The target was the DNA repair protein RadC from Pseudomonas, possibly a single domain of it.

Target sequence: MNLSPSRISCTWPHVLARKRFCRGLPFTGISDVFVYLQTLIADYEYKVFSMIFLDSRHRSIAYRRLFTGTIDQVTVPPREIIKAALEHNAAAVILVHNHPSGDPEPSECDFGLTDELSSALNLVGIRTLDHIIVATEGCVSLAERGYFKSLSTG

Starting sequence of the 68-residue minibinder: MERRFTITENGYRADVTLEPDPNGIQVTITETFDEDGDEDSEEAREFPKLVRAIAAIAAFLLRRQLRQ

Predicted starting complex, target first:
């Protein structure tokens, strides 16, 4: 049996699976993005690096978990990042990764990784719009911290 | 930014609609499950999380675009 608000008869499973409706979710700011990203990857006990791809028309969004590492590191080869972005026909990306420690504060390594990947992607015409660090205690958007001032977002 | 899009993963589907209003972006998500799907599988538990994250990002980008 399902808990769907759909009309129910006793033997119609495909009718019962027709739809699960989430009534309109009000979006008021970036904190809503943080909440949902935390739900997605904050709980991993190892580092996970993901990307969000926006295609050349800026009309499609794809998310892909790309690399997993140990509790305190993950290797993110720029060559593989570029391959993934080109496969999705991306014109822009958002970098995302978690901190298993629970502390979202960016490290020097995080800034270095952001510089390296952003520069490599830019050489092939792909903009990096943000890097969001996700942890159980909260999230940090490097763009909101002003990290991308010279690169301009949006 | 598209105001309507579909996310499909492993037989799961979600239709997302973004509706700007004076107070922000109203996000509507309609999830359709495969009747044969295992609701306890990792894929079934992860798909709604993915959908909400993508929808929130899309709403954020749409709102930023409209303010410029």
């Amino acid at each position: 049996m399902n808990l769907s608000p759909s009309r129910i008869s006793c033997t119609w499973p495909h009718v019962l699976a027709r739809k699960r409706f989430c009534r309109g979710l009000p979006f008021t700011g970036i904190s809503d993005v943080f909440v949902y990203l935390q739900t997605l990857i904050a709980d991993y006990e190892y580092k996970v690096f993901s990307m969000i791809f926006l295609d050349s028309r800026h009309r499609s969004i794809a998310y892909r978990r790309l690399f997993t590492g140990t509790i305190d590191q993950v290797t993110v080869p720029p060559r593989e990042i570029i391959k993934a972005a080109l496969e999705h026909n991306a014109a822009a990306v958002i970098l995302v990764h978690n901190h298993p420690s629970g502390d979202p504060e960016p490290s020097e390594c995080d800034f270095g990784l952001t510089d390296e990947l952003s520069s490599a992607l830019n050489l092939v015409g792909i903009r990096t719009l943000d890097h969001i660090i996700v942890a159980t205690e909260g999230c940090v958007s490097l763009a909101e911290r002003g990290y991308f001032k010279s690169l301009s977002t949006g | 930014m598209e105001r309507r899009f579909t996310i499909t993963e492993n037989g799961y589907r979600a239709d997302v609609t973004l509706e700007p209003d004076p107070n922000g972006i109203q996000v509507t998500i309609t999830e359709t499950f495969d009747e044969d799907g295992d609701e306890d599988s990792e894929e079934a538990r992860e798909f709604p999380k993915l959908v909400r994250a993508i929808a929130a990002i899309a709403a954020f980008l749409l709102r930023r675009q409209l303010r410029q």

All structures and outcomes described here are computational predictions, and none was measured in a laboratory.

The first mutant carried the binder substitution A59V and ranked worse than the starting sequence. A59, in the binder's helix, had rested against target F27, whereas with valine the binder could not be placed on the target with confidence. A larger, β-branched side chain may have fitted poorly at this helical contact, and alanine was retained.

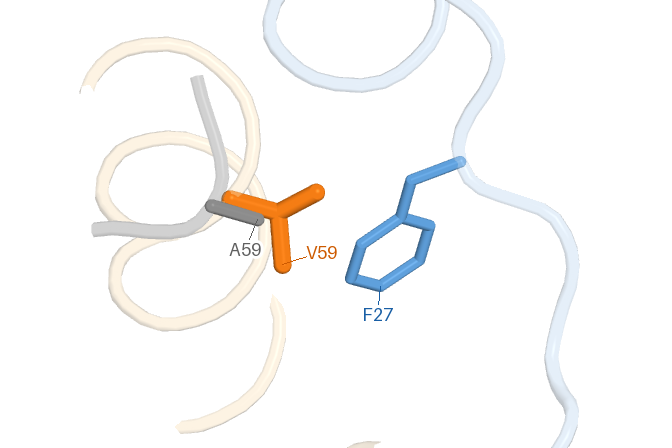
Binder substitution A59V beside target F27, with the old side chain in gray, the new one in orange and the target in blue. Each close-up shows one of several predicted models, with close polar atoms joined by dashes; a bond that most other predictions lack is treated as absent in the text.

E31K, in the binder's third strand, also scored below the parent sequence. The backbone of E31 had formed a hydrogen bond with that of target R20, and the mutant gave no reliable binding arrangement. Lysine can make the same backbone bond, so the likelier cause was the charge reversal next to a target strand rich in arginine and lysine.

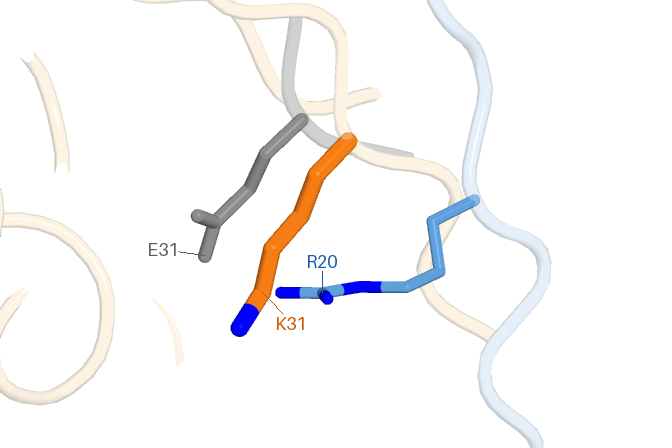
Binder substitution E31K, shown with target R20.

The predicted effect of E19R, in the second strand, was positive. Neither glutamate nor arginine made a persistent contact with the target from this position. Elsewhere, binder M1 and E2 left target I61 and R59, respectively, and binder R3 settled against R59 despite their like charges. These shifts offered no clear explanation for the gain. E19R was carried forward in the parent sequence.

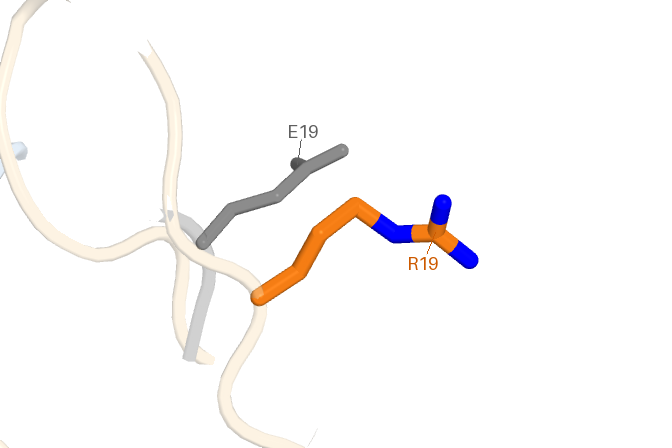
Binder substitution E19R, with no target residue near enough to be drawn.

A double mutant, F5Y with E31I, ranked worse and was discarded. In the parent sequence, neither F5 in the first strand nor E31 now held a stable target contact, yet replacing both left the binder's placement uncertain. Removing a negative charge near the basic target strand would be consistent with the E31K result, but the two substitutions could not be judged separately.

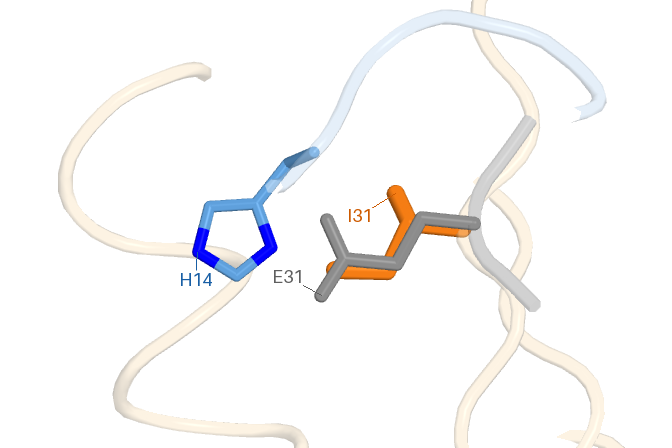
Binder substitution E31I, overlaid on the pose of the parent sequence and shown with target H14.

Computed binding went down when R3M and I29L were introduced together. M3 lay against target H58 in place of R59, ending the close approach of two arginines, while L29 only grazed target F21 and C22 from a position that had lacked a stable contact. Binder A56 also reached target F27. Leucine favors strands less than isoleucine does, which may have mattered, although neither substitution was isolated.

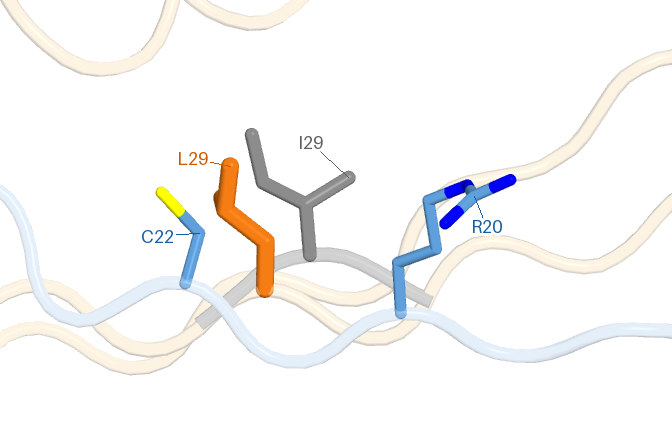
Binder substitution I29L, shown with target R20 and C22.

On its own, F5L scored below the parent sequence. Leucine made contacts with target R59 and I61 that phenylalanine had lacked, while binder R3 moved away from R59. This exchange did not clearly explain the decline, but it showed that a residue could gain contacts without benefiting the design.

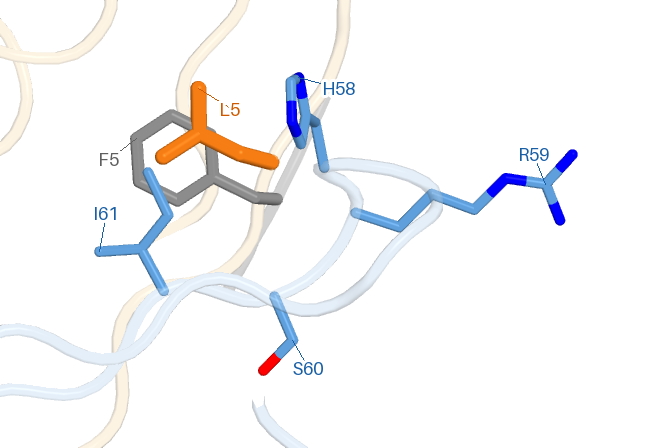
Binder substitution F5L beside target H58, R59, S60 and I61.

For E9Q, also in the first strand, the predicted effect was negative. E9 had brushed target Y63; glutamine lost that marginal contact, and binder F5 came to lie against target R59. So small a change at the interface left the result largely unexplained, and glutamate was kept.

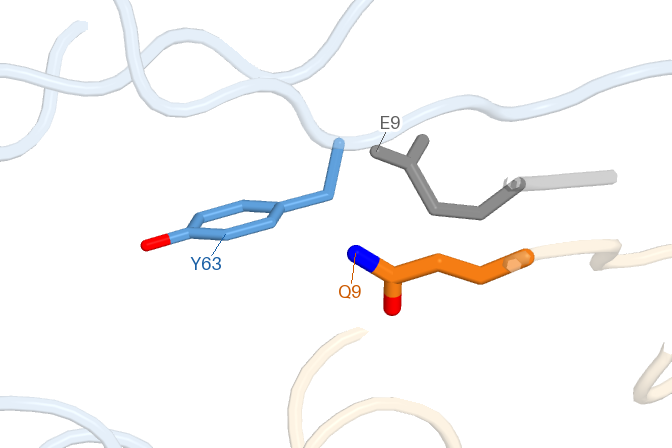
Binder substitution E9Q, shown with target Y63.

The helix substitution I54L ranked far better than the parent sequence. Isoleucine had contacted target I61 and Y63. Leucine kept Y63, exchanged I61 for target I52, S60 and A62, and made a backbone hydrogen bond to S60. Around it, binder R4 gained a backbone hydrogen bond to target R59, binder F5 replaced R3 against that arginine, and binder T30 met target R20.

The two side chains are the same size, so shape probably made the difference. Leucine branches farther from the backbone and suits a helix better, which may have let it sit more fully on this largely hydrophobic face of the target's strands. The parent sequence now carried E19R and I54L.

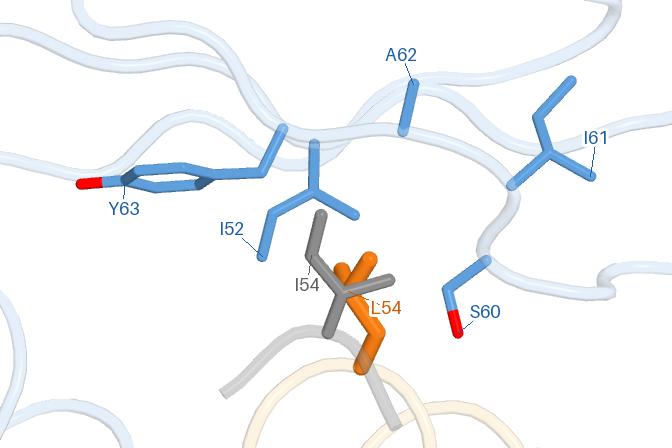
Binder substitution I54L among target I52, S60, I61, A62 and Y63.

With G37V, computed binding went down. This binder loop position had no lasting target contact before or after, so the interface supplied no explanation. Glycine can adopt backbone angles that are unfavorable for valine, and the loop may have needed that freedom.

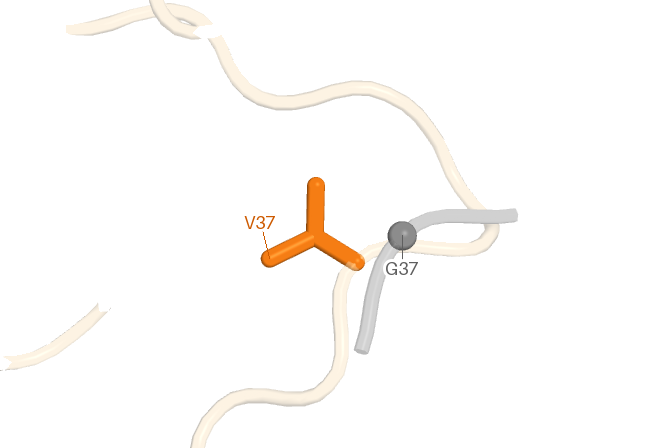
Binder substitution G37V, with no target residue within drawing range.

E39P, in the same loop, likewise ranked worse and was dropped. Neither residue engaged the target consistently, although binder E35 gained a backbone-to-backbone hydrogen bond with target A17. The contacts did not account for the loss, but proline may have restricted the loop unfavorably.

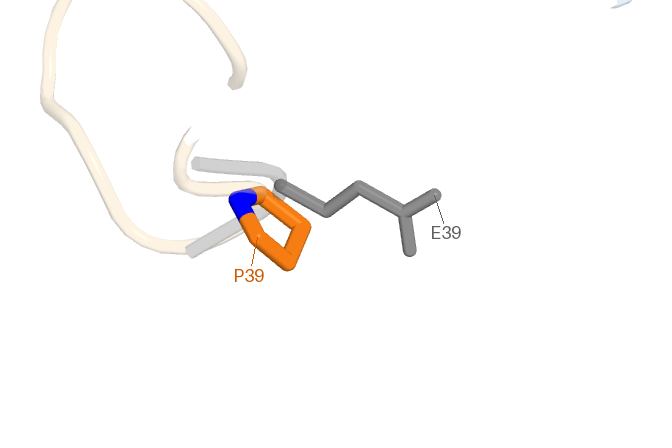
Binder substitution E39P, with no target residue close enough to appear.

The mutant combining R52N and F60L in the helix scored above the parent sequence. Binder R52 had been close to the like charge of target R23; asparagine formed a hydrogen bond with that arginine and preserved the contacts with target L25 and Y36. L60 kept phenylalanine's contacts with target F27 and I30 and added V33. Binder I29 and T32 also came against target R23 and R20, respectively, and the backbone of binder E35 bonded to that of target A17.

Relief of charge repulsion and a better hydrophobic fit were both plausible, and their contributions could not be separated. Both substitutions joined E19R and I54L in the parent sequence.

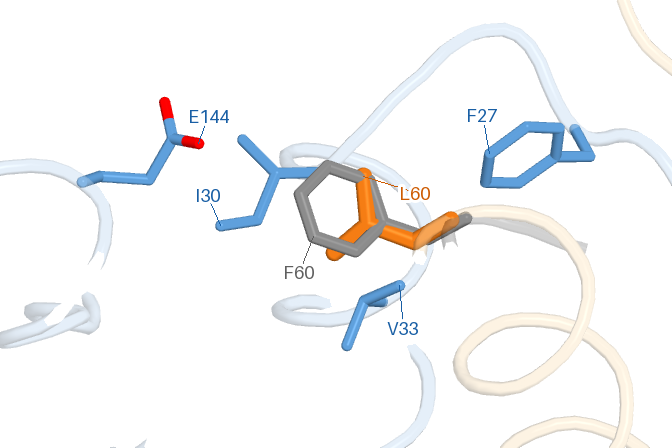
Binder substitution F60L, shown with target F27, I30, V33 and E144.

T32E left computed binding essentially unchanged and was not adopted. From the third strand, threonine had lain against target R18 and R20, whereas glutamate made only glancing contact with R18, K19 and R20. Any attraction to this basic stretch may have been offset by looser packing.

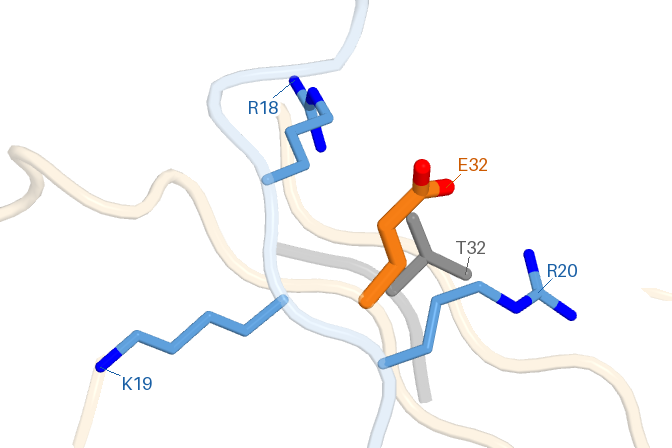
Binder substitution T32E beside target R18, K19 and R20.

The predicted effect of I57V was neutral, and isoleucine stayed. I57 had reached from the helix to target V33, I52 and I94, while the shorter valine only skimmed these residues and S60. Binder A53 gained a contact with target L40, and binder T32 lost one with target R20. The hydrophobic patch apparently tolerated a slightly smaller side chain.

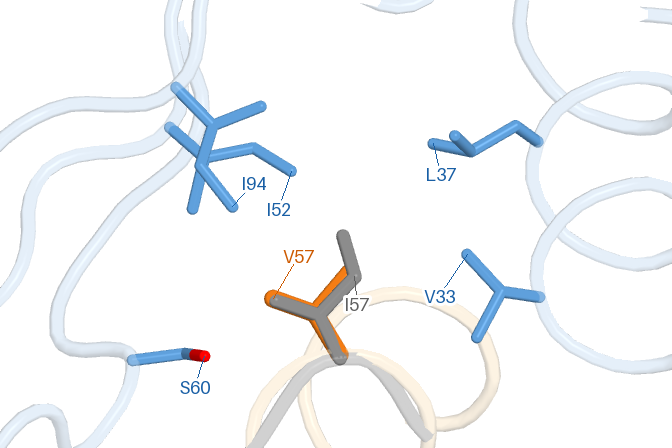
Binder substitution I57V among target V33, L37, I52, S60 and I94.

F33Y ranked about level with the parent sequence and was not kept. The backbone hydrogen bond to target K19 survived, but the contact with target F21 was lost. New contacts of binder E35 with target R18, and of binder L50 with target L40, may have compensated.

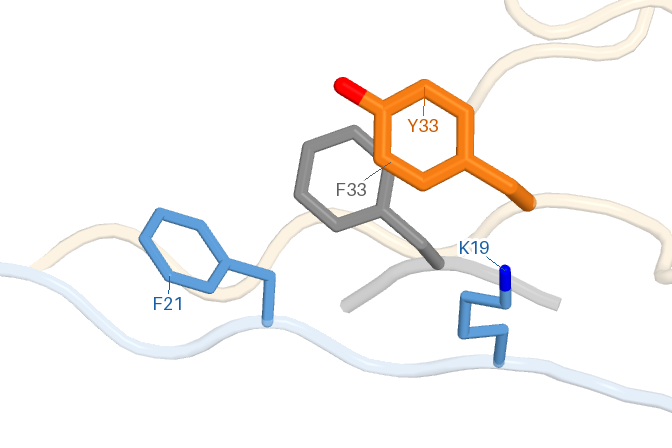
Binder substitution F33Y, shown with target K19 and F21.

Together, I25P and A53I had a negative predicted effect. P25 still touched target F27, and I53 extended alanine's contact with target Y36 to L37 and L40. However, binder R4 lost its hydrogen bond to target R59, and binder V27 and T32 lost their packing against target F27 and R20, respectively. Proline, which lacks a backbone amide hydrogen, may have disturbed the third strand, or the bulkier isoleucine may have shifted the helix. Neither substitution was tested alone.

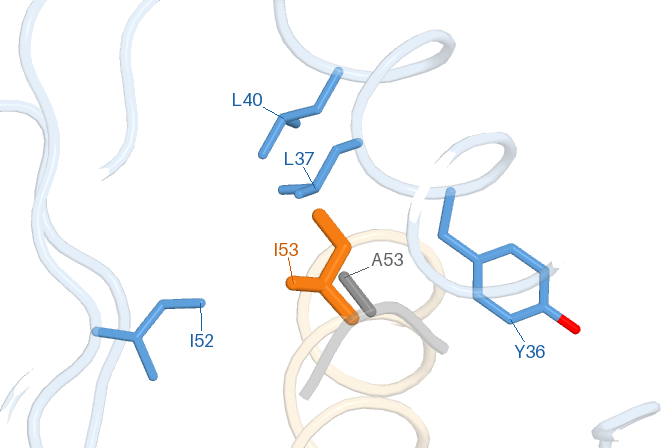
Binder substitution A53I beside target Y36, L37, L40 and I52.

D38E made no appreciable difference to computed binding, so aspartate remained. The substitution lengthened a loop side chain while preserving its charge, and neither form had a steady partner on the target. Binder K49 gained contacts with target T39 and L40 without evident benefit.

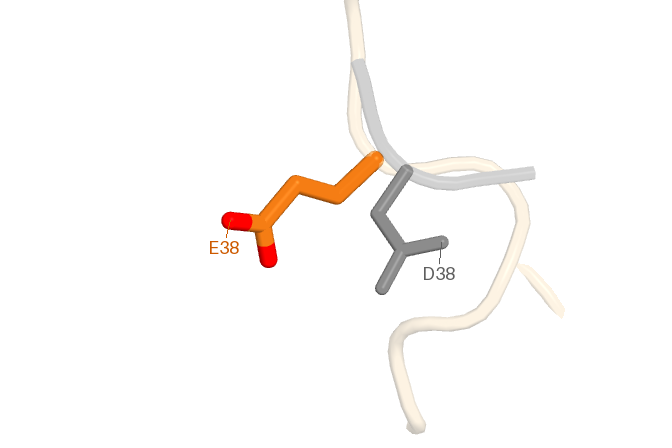
Binder substitution D38E, with no target residue near enough to be shown.

The F5N mutant scored about the same as the parent sequence. By this stage F5 lay against target R59 and S60; asparagine instead formed a hydrogen bond to the R59 backbone and touched I61. Binder T6 gained backbone pairing with target R59 and I61, while binder R3 approached the like charge of R59. The hydrogen bond from binder R4 to R59 disappeared, as did the contacts of binder I25 and T32 with target F27 and R20. Gains and losses appeared to balance, and phenylalanine was retained.

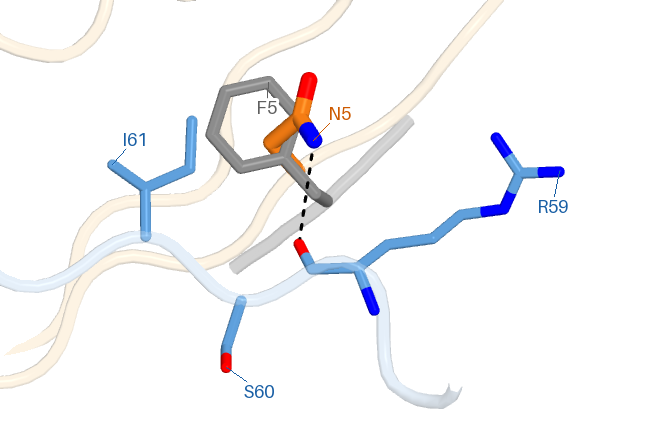
Binder substitution F5N, shown with target R59, S60 and I61.

Computed binding held steady with R64Y, which was not carried forward. Binder R64, near the end of the helix, had formed a salt bridge with target E144, and tyrosine found no lasting contact in its place. The bridge therefore seemed to contribute little.

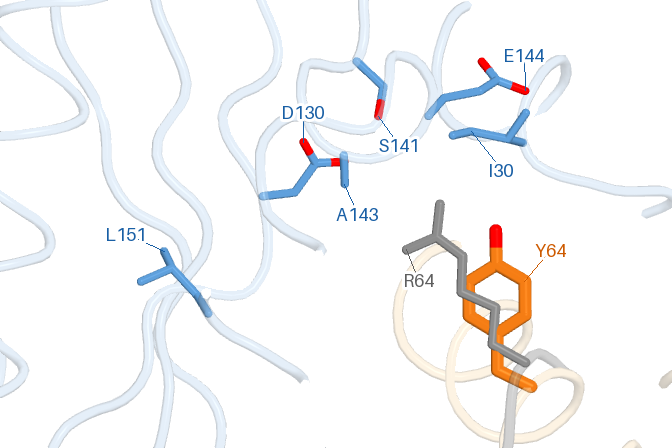
Binder substitution R64Y, shown with target I30, D130, S141, A143, E144 and L151.

T28M ranked neither clearly better nor clearly worse, and threonine was kept. T28, in the third strand, had lightly touched target C22 and R23, while the longer methionine lay against R23 and G24. The added packing may have been too superficial to repay the cost of ordering a flexible side chain.

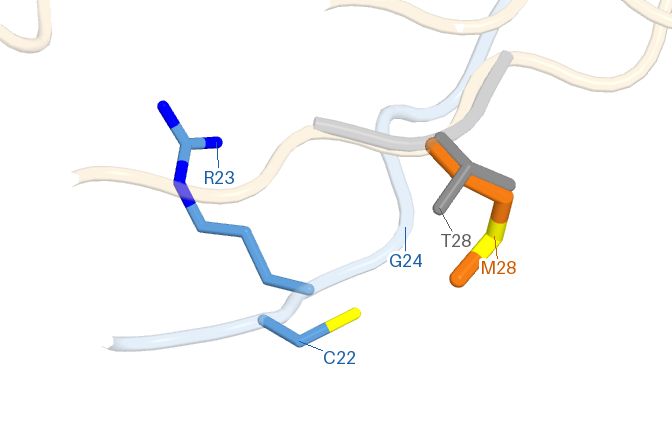
Binder substitution T28M beside target C22, R23 and G24.

The best design overall carried E19R, R52N, I54L and F60L. It ranked far better than the starting sequence, and its interface was predicted with confidence.

Final sequence: MERRFTITENGYRADVTLRPDPNGIQVTITETFDEDGDEDSEEAREFPKLVNALAAIAALLLRRQLRQ

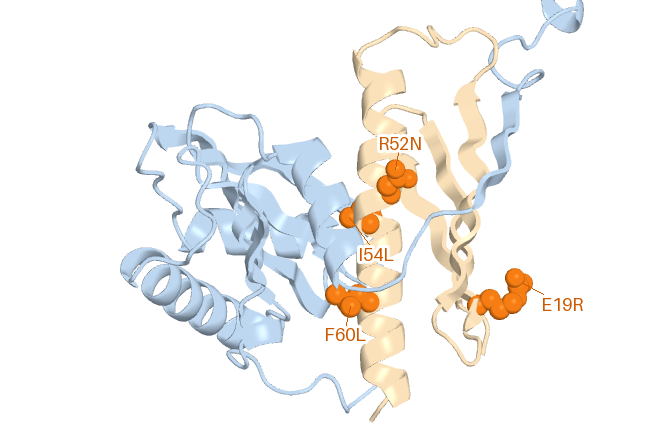
The final complex, with the target in pale blue, the binder in pale orange and the side chains that differ from the starting sequence as orange spheres.

The predictions favored a binder that laid a helix across the target's hydrophobic surface and paired a strand with its basic edge. On the helix, the strongest evidence was for leucine at position 54, against target I52, S60 and A62. Aliphatic side chains at binder positions 57 and 60 covered target F27, I30, V33, I52 and I94, with valine tolerated at 57. Binder L50 and L61 extended this face, though neither was varied. Alanine was preferred to valine at binder position 59, beside target F27, while the evidence for a small residue at 53 came only from a double mutant. A neutral hydrogen-bonding residue at binder position 52, facing target R23, was favored in combination with leucine at 60.

Along the third strand and the following loop, binder V27, I29, E31, F33 and E35 made backbone hydrogen bonds with target L25, R23, F21, K19 and A17, respectively. Acidic side chains complemented this edge, with binder E31, D34 and E39 forming salt bridges to target R23, R18 and K19, although a further acid at position 32 added nothing. The first strand met the target around R59, where phenylalanine and asparagine at binder position 5 performed alike and leucine had fared worse in an earlier parent sequence. Arginine was favored at binder position 19 for no evident structural reason.

The predictions disfavored lysine at binder position 31, valine at 59, glutamine at 9, and the loop-restricting substitutions G37V and E39P, as well as the pairs F5Y with E31I, R3M with I29L, and I25P with A53I. Overall, they favored well-fitting aliphatic side chains on the helix, intact strand pairing, and neutral or acidic residues opposite the target's basic strand.